Target, a putative transcriptional regulator from Gammaproteobacteria: MSWDALRHCHSVYIFGVGSSGITALDMKHKLMRIGLRGDAVSNNHFMYMQATLLKAGDVAMGVSHSGTSPETVHSLRLARQAGATTVAITHNLGSPLCEEGRFFA

Starting nanobody (VHH): QVQLVESGGGLVQAGGSLRLSCAASGYISSIKAEGWYRQAPGKERELVAGIDVRSGSTYYADSVKGRFTISRDNAKNTVYLQMNSLKPEDTAVYYCAAFVGDYGPRLYWGQGTQVTVSS

Structure prediction before any mutation:
């Protein structure tokens, strides 16, 4: 999925903890340069609070190198259950994160 | 059960300041984080600011960074939102919310307080 393909969604939220939180912030800044609404969130409780407000037309991206970070996996699950399109950004296709979102290398 | 009561809303001119308060009562030991959401007419409710009860870590939406400050008085179980340099775009009903639990949506909401910023 290209960054330009995301321009038609309502909003994009990027979730990640630790070093993946830095990656999420970098992605937010890239999205802002092409005019997308959204945010990067790296505290588990704030990720859960944000995920529960999403709906169809929103995109949630979960960033986890291992794909096993439980905070990020659960945030993506909450976003998917709320109706958002979910994307998994990880090095590990077989990971729990890819069960909650479409893999994107 | 958790009950949340907001106060401090009102009418203010652009550039002005307001301080919102949210007092929590009930089973408050279960609260993991608190936050302020807002909803303008015809718009979606958005998370504006959050505070983690244990760590003190804070979150701000980009639209309010540098202007709004969230803080918590743990002894009073009260969270505050200091809103400075207010803009007409900040006009909304502001809701206090408390997150309880590690998984699943366990949000308790206050009744909301109106903030109106005139130009």
């Amino acid at each position: 999925m290209s960054w330009d393909a995301l321009r038609h969604c309502h909003s994009v939220y990027i979730f990640g903890v630790g070093s993946s939180g830095i990656t999420a912030l970098d992605m937010k800044h890239k999205l802002m340069r092409i005019g997308l609404r959204g945010d990067a969130v790296s505290n588990n409780h704030f990720m859960y609070m944000q995920a529960t407000l999403l709906k169809a037309g929103d995109v949630a991206m979960g960033v986890s190198h291992s794909g096993t970070s439980p905070e990020t996996v659960h945030s993506l699950r909450l976003a998917r259950q709320a109706g958002a399109t979910t994307v998994a950004i990880t090095h590990n296709l077989g990971s729990p994160l890819c069960e909650e979102g479409r893999f994107f290398a | 059960q958790v009950q949340l009561v907001e106060s401090g809303g009102g009418l203010v001119q652009a550039g002005g300041s307001l301080r919102l308060s949210c007092a929590a009562s009930g089973y408050i030991s279960s609260i993991k984080a608190e936050g302020w959401y807002r909803q303008a007419p015809g718009k979606e409710r958005e998370l504006v600011a959050g505070i983690d009860v244990r760590s003190g870590s804070t979150y701000y939406a980009d639209s309010v960074k540098g202007r709004f400050t969230i803080s918590r008085d743990n002894a009073k179980n009260t969270v505050y939102l200091q809103m400075n340099s207010l803009k007409p775009e900040d006009t909304a009903v502001y809701y206090c919310a408390a997150f309880v639990g590690d998984y699943g949506p366990r949000l308790y909401w206050g009744q909301g307080t109106q903030v109106t910023v005139s130009s």

All structures and changes in binding described here were computed, not measured.

## Trial 1: Ser57→Asp

Relative to the starting nanobody, Ser57→Asp in CDR2 made the predicted interaction stronger. Serine had only grazed target Asn43 and Phe46, whereas aspartate hydrogen-bonded to Asn43. A carboxylate is a good acceptor for an asparagine amide, which probably explained the gain. This variant became the running best.

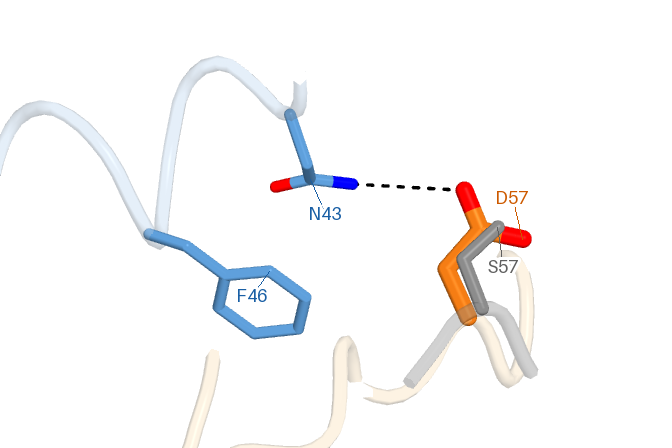
Ser57→Asp beside target Asn43 and Phe46, with the old side chain in gray, the new one in orange and target residues in blue. Throughout, dashed lines are the polar contacts of just the one model drawn; a bond that most other predictions lack is treated as absent in the text.

## Trial 2: Ile51→Val, Ser55→Gly, Tyr59→Ile

The CDR2 variant carrying Ile51→Val, Ser55→Gly and Tyr59→Ile was predicted to bind worse and was dropped. Tyr59 had hydrogen-bonded to target Asp39 and rested against both Asp39 and Phe46. Isoleucine, with no hydroxyl, kept only the Phe46 contact. Binder Asp52 also lost its hydrogen bond to target His45, and two framework contacts with target Met49 disappeared. Positions 51 and 55 had been marginal, making Tyr59→Ile the likeliest cause, though it was not tested alone.

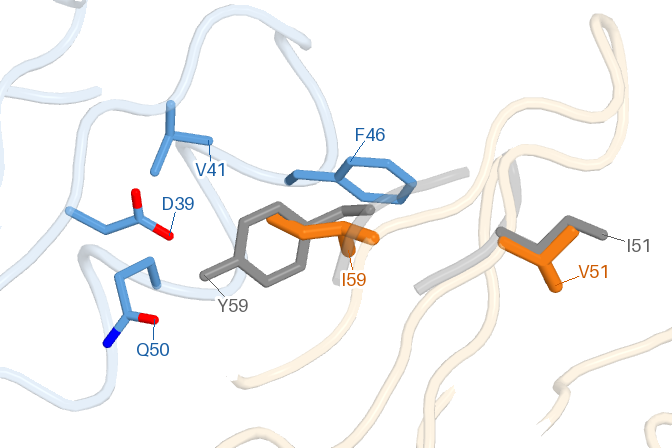
Tyr59→Ile and Ile51→Val, with target Asp39, Val41, Phe46 and Gln50.

## Trial 3: Glu34→Asp

With Glu34→Asp in CDR1, the modelled interaction was essentially undisturbed. The mutation shortened the side chain but kept its charge, and both versions merely brushed target Met49. The running best stayed as it was.

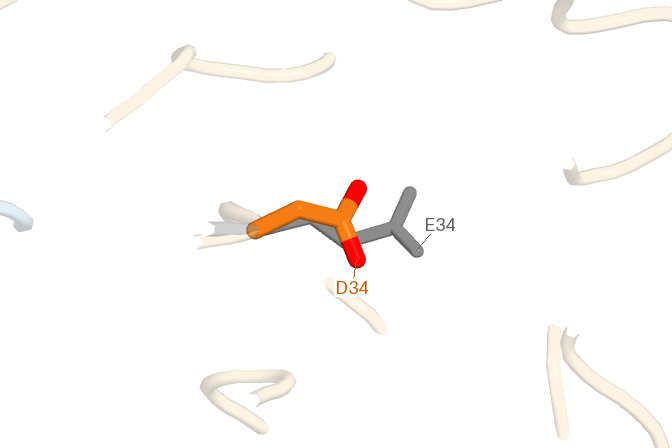
Glu34→Asp, with no target residue near enough to be drawn.

## Trial 4: Ser55→Pro, Asp57→Trp, Tyr59→Gly

Together, Ser55→Pro, Asp57→Trp and Tyr59→Gly in CDR2 were expected to weaken the complex greatly, and were discarded. No reliable binding pose emerged, so the new contacts were unknown. Removing the side chains that hydrogen-bonded to target Asn43 and Asp39 plausibly cost the loop two anchors.

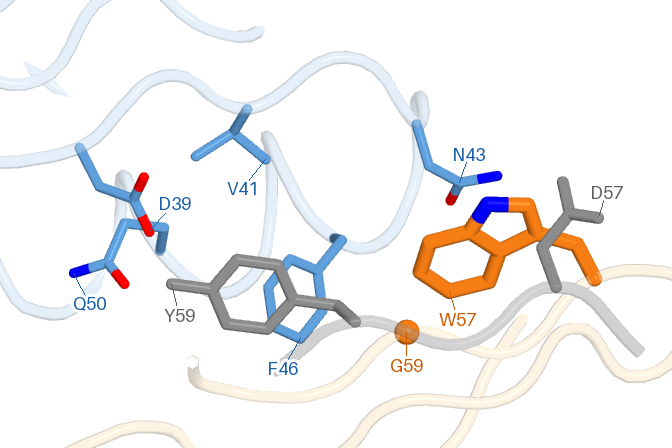
Asp57→Trp and Tyr59→Gly, with target Asp39, Val41, Asn43, Phe46 and Gln50.

## Trial 5: Glu34→Arg, Gly35→Pro, Tyr59→Phe

Relative to the running best, Glu34→Arg and Gly35→Pro in CDR1, with Tyr59→Phe in CDR2, made predicted binding far weaker. The nanobody could not be placed with confidence. A reversed charge or a rigid proline near target Met49 could have been responsible, as could losing the hydroxyl that faced target Asp39. None was kept.

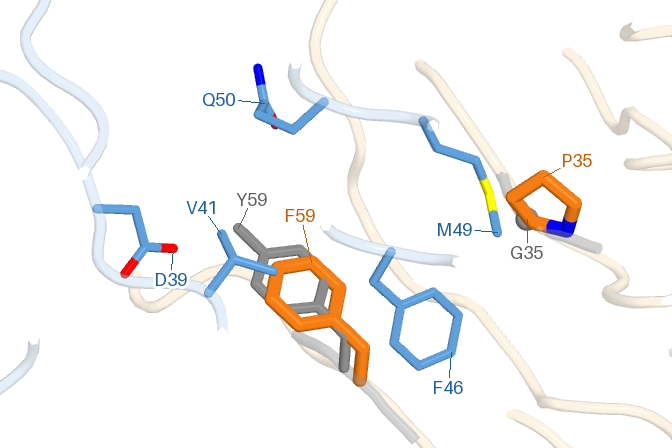
Tyr59→Phe and Gly35→Pro, with target Asp39, Val41, Phe46, Met49 and Gln50.

## Trial 6: Ala33→Glu, Leu107→Arg

The variant with Ala33→Glu in CDR1 and Leu107→Arg in CDR3 was predicted to bind far worse and was set aside. Ala33 had sat against target His45, and Leu107 had lightly touched target Met49 and Thr52. No dependable pose was found. Long, charged side chains may have been hard to accommodate on this partly nonpolar surface.

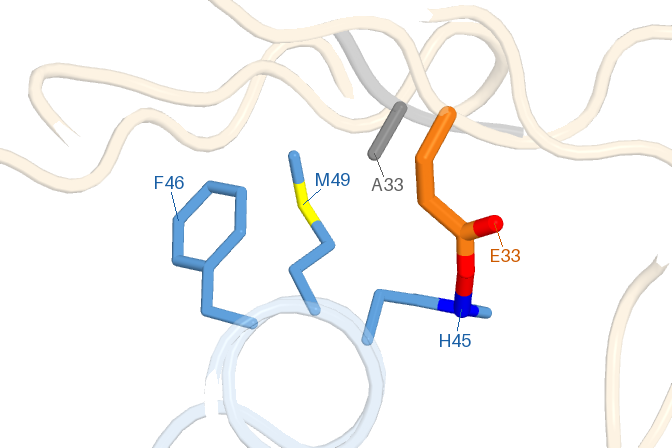
Ala33→Glu, with target His45, Phe46 and Met49.

## Trial 7: Glu34→Asp, Gly101→Leu

Due to Glu34→Asp in CDR1 and Gly101→Leu in CDR3, the modelled interaction was reinforced. Gly101 had made no lasting contact, but leucine laid its nonpolar side chain against target Tyr48. Asp34 still only skimmed target Met49 and had been neutral alone, so leucine probably supplied the gain. The improvement came despite binder Ala33 and Leu47 losing their packing against target His45 and Met49, respectively. Both mutations were carried forward.

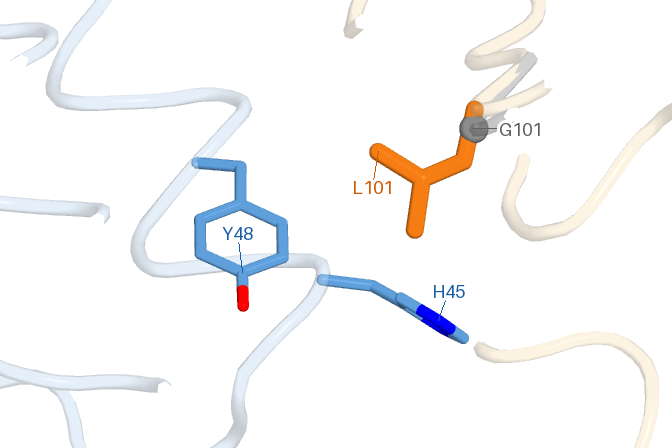
Gly101→Leu, with target His45 and Tyr48.

## Trial 8: Arg54→Lys, Val100→Thr

Arg54→Lys in CDR2 and Val100→Thr in CDR3 were expected to strengthen the complex, and both joined the running best. The first preserved charge and the second roughly preserved shape. Neither position held a consistent target contact before or after, so the contacts did not explain the gain.

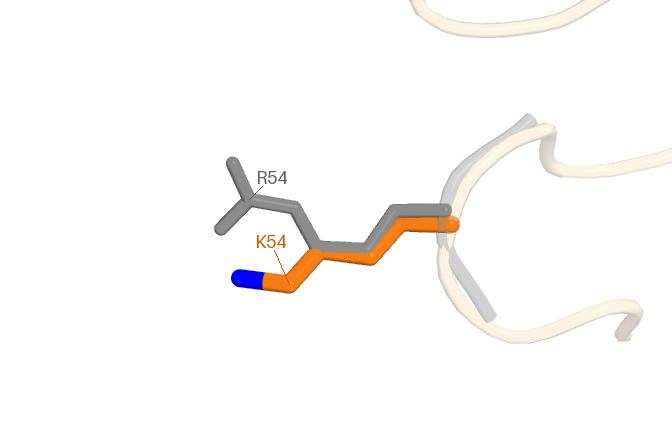
Arg54→Lys, with no target residue within drawing range.

## Trial 9: Ala33→Ser, Gly35→Tyr

Relative to the running best, Ala33→Ser and Gly35→Tyr in CDR1 made the computed interaction far weaker, and neither was kept. Ala33 had lain loosely by target His45, Phe46 and Met49, and Gly35 by Met49. The variant had no trustworthy pose, perhaps because a tyrosine ring could not fit where glycine had been.

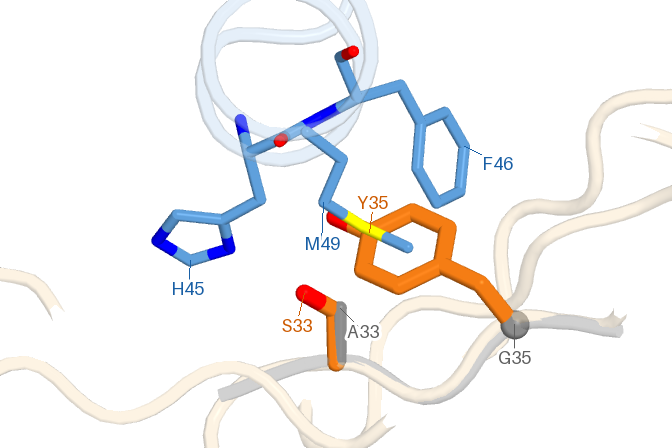
Gly35→Tyr and Ala33→Ser laid onto the earlier design's pose, with target His45, Phe46 and Met49.

## Trial 10: Ile51→Trp, Ser55→Asp, Thr58→Ile

The CDR2 variant with Ile51→Trp, Ser55→Asp and Thr58→Ile was predicted to bind better and became the running best. Positions 51 and 58 still only grazed target Phe46, and position 55 lost its faint contact with target Asn43. Elsewhere, binder Asp52 gained packing against target His45 and binder Leu107 against target Met49, while binder Pro105 lost its packing against target His74. The benefit may have come from a small resettling of the interface, and no single mutation could be credited.

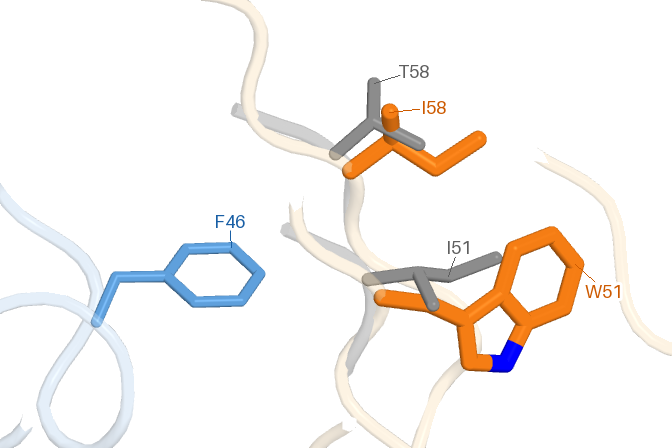
Ile51→Trp and Thr58→Ile, with target Phe46.

## Trial 11: Lys32→Ser, Pro105→Lys

Due to Lys32→Ser in CDR1 and Pro105→Lys in CDR3, the predicted interaction was severely undermined, and the pair was dropped. Position 32 stayed against target His45. Pro105 had nestled against target Thr52 and Leu78, whereas lysine lay against target Tyr48 and His74. Trading a rigid, nonpolar ring for a flexible, charged chain may have outweighed the contacts gained elsewhere with target His45 and the Met49 backbone.

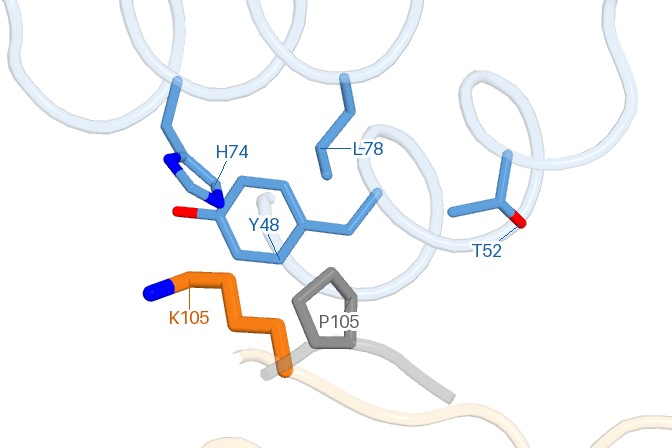
Pro105→Lys, with target Tyr48, Thr52, His74 and Leu78.

## Trial 12: Gly35→Asp

Gly35→Asp in CDR1 was expected to weaken the complex greatly and was rejected. Glycine had scarcely touched target Met49, yet this mutation alone left no credible pose. Variants with proline or tyrosine here had fared likewise, suggesting that the position needed glycine's small size or backbone freedom.

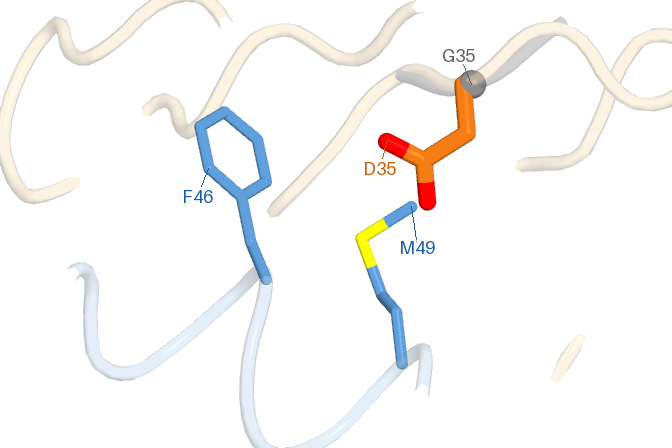
Gly35→Asp laid onto the earlier design's pose, with target Phe46 and Met49.

## Trial 13: Tyr59→Trp, Leu101→Val

Relative to the running best, Tyr59→Trp in CDR2 and Leu101→Val in CDR3 made predicted binding far weaker. Tryptophan covered target Asp39, Val41 and Phe46 and hydrogen-bonded to the Ala40 backbone, but lost the bond to Asp39. The shorter valine no longer held target Tyr48, and binder Leu107 lost its packing against target Met49 and Leu53. Either mutation could have been responsible, and neither was retained.

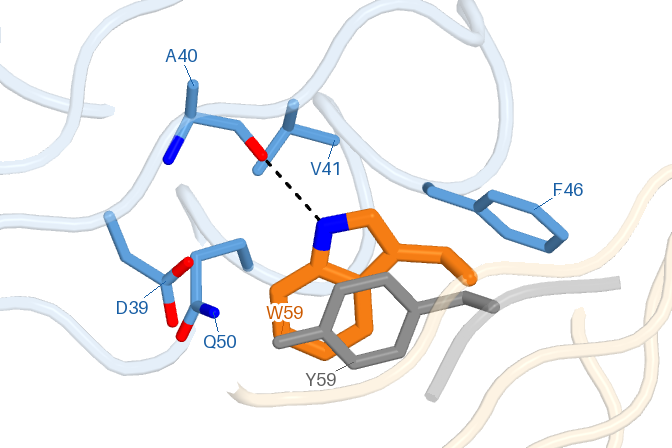
Tyr59→Trp, with target Asp39, Ala40, Val41, Phe46 and Gln50.

## Trial 14: Phe99→Trp

The Phe99→Trp variant was predicted to bind far worse and was discarded. This CDR3 phenylalanine had fitted against target His45, Tyr48 and Met49 on one helix, and tryptophan exchanged the His45 contact for Thr52. Binder Leu101 and Pro105 also lost their packing against target Tyr48 and Leu78, respectively, suggesting that the larger ring dislodged the rest of the loop.

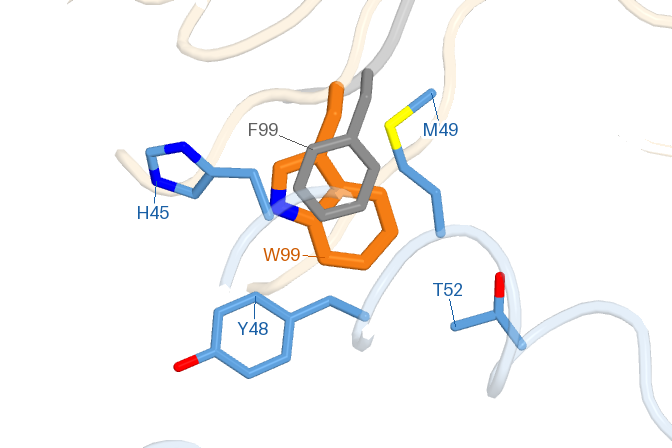
Phe99→Trp, with target His45, Tyr48, Met49 and Thr52.

## Trial 15: Tyr59→His, Leu101→Arg

Due to Tyr59→His in CDR2 and Leu101→Arg in CDR3, the modelled interaction was badly undermined, so the running best stood. Histidine kept the hydrogen bond to target Asp39 and the contact with Phe46, but no longer packed against Asp39. Arginine reached target His45 as well as Tyr48, while binder Asp52 lost both its bond and its packing with His45. The smaller ring, or disruption around His45, may have accounted for the drop.

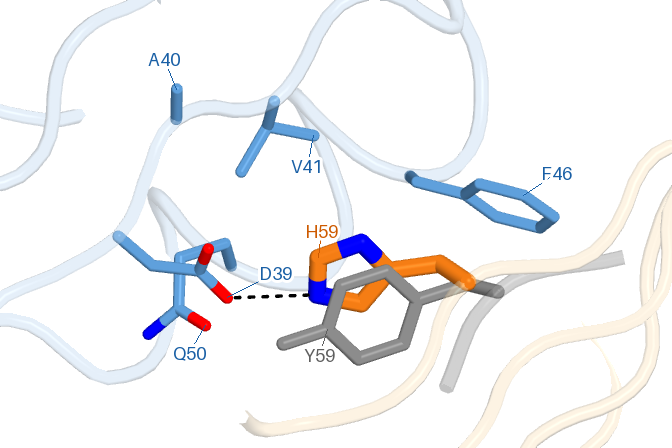
Tyr59→His, with target Asp39, Ala40, Val41, Phe46 and Gln50.

## Trial 16: Asp57→Tyr, Pro105→Leu

Asp57→Tyr in CDR2 and Pro105→Leu in CDR3 were expected to weaken the complex greatly, and were not adopted. The pose was too uncertain to interpret. The pair removed the carboxylate that bonded to target Asn43 and the ring seated on target Thr52 and Leu78, and either loss could have mattered.

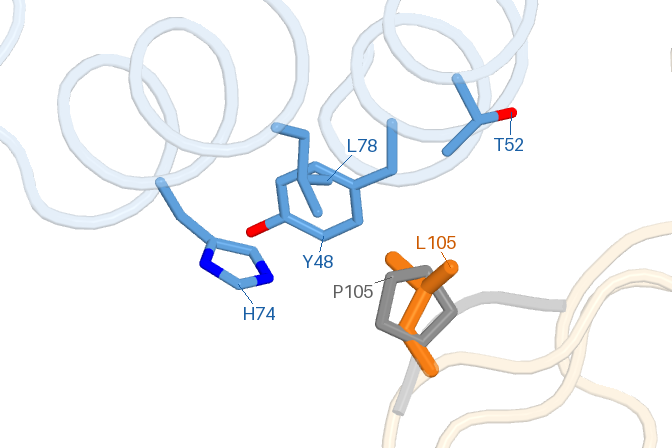
Pro105→Leu, with target Tyr48, Thr52, His74 and Leu78.

## Final design

The best design came from trial 10 and was predicted to bind far better than the starting nanobody, with a confidently modelled interface. It carried Glu34→Asp, Ile51→Trp, Arg54→Lys, Ser55→Asp, Ser57→Asp, Thr58→Ile, Val100→Thr and Gly101→Leu.

Final sequence: QVQLVESGGGLVQAGGSLRLSCAASGYISSIKADGWYRQAPGKERELVAGWDVKDGDIYYADSVKGRFTISRDNAKNTVYLQMNSLKPEDTAVYYCAAFTLDYGPRLYWGQGTQVTVSS

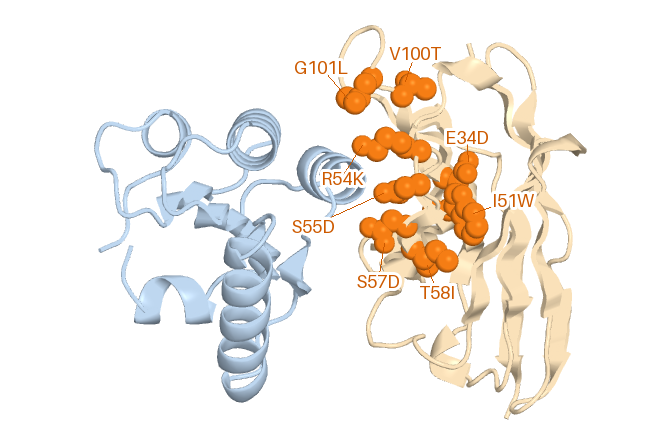
The whole final complex, with the target in pale blue, the binder in pale orange and side chains that differ from the start as orange spheres.

## What the predictions favored

On the target's helical surface, the predictions favored closely fitting nonpolar side chains from CDR3: Phe99 against target His45, Tyr48 and Met49, Leu101 against Tyr48, Pro105 against Thr52 and Leu78, and Leu107 against Met49 and Leu53.

In CDR2 they favored hydrogen-bonding partners: Asp57 for target Asn43, Asp52 for target Asn43 and His45, and Tyr59, which both bonded to target Asp39 and rested on Phe46. The framework added Tyr37 against target Met49 and Leu53, plus salt bridges from binder Glu44 to target Lys55 and binder Asp62 to target Lys28, though these positions were never varied.

The clearest things to avoid were replacing binder Gly35 and enlarging Phe99 to tryptophan. Every variant that replaced binder Ala33, Asp57, Tyr59, Leu101 or Pro105 was also predicted to bind worse, although each carried other mutations too.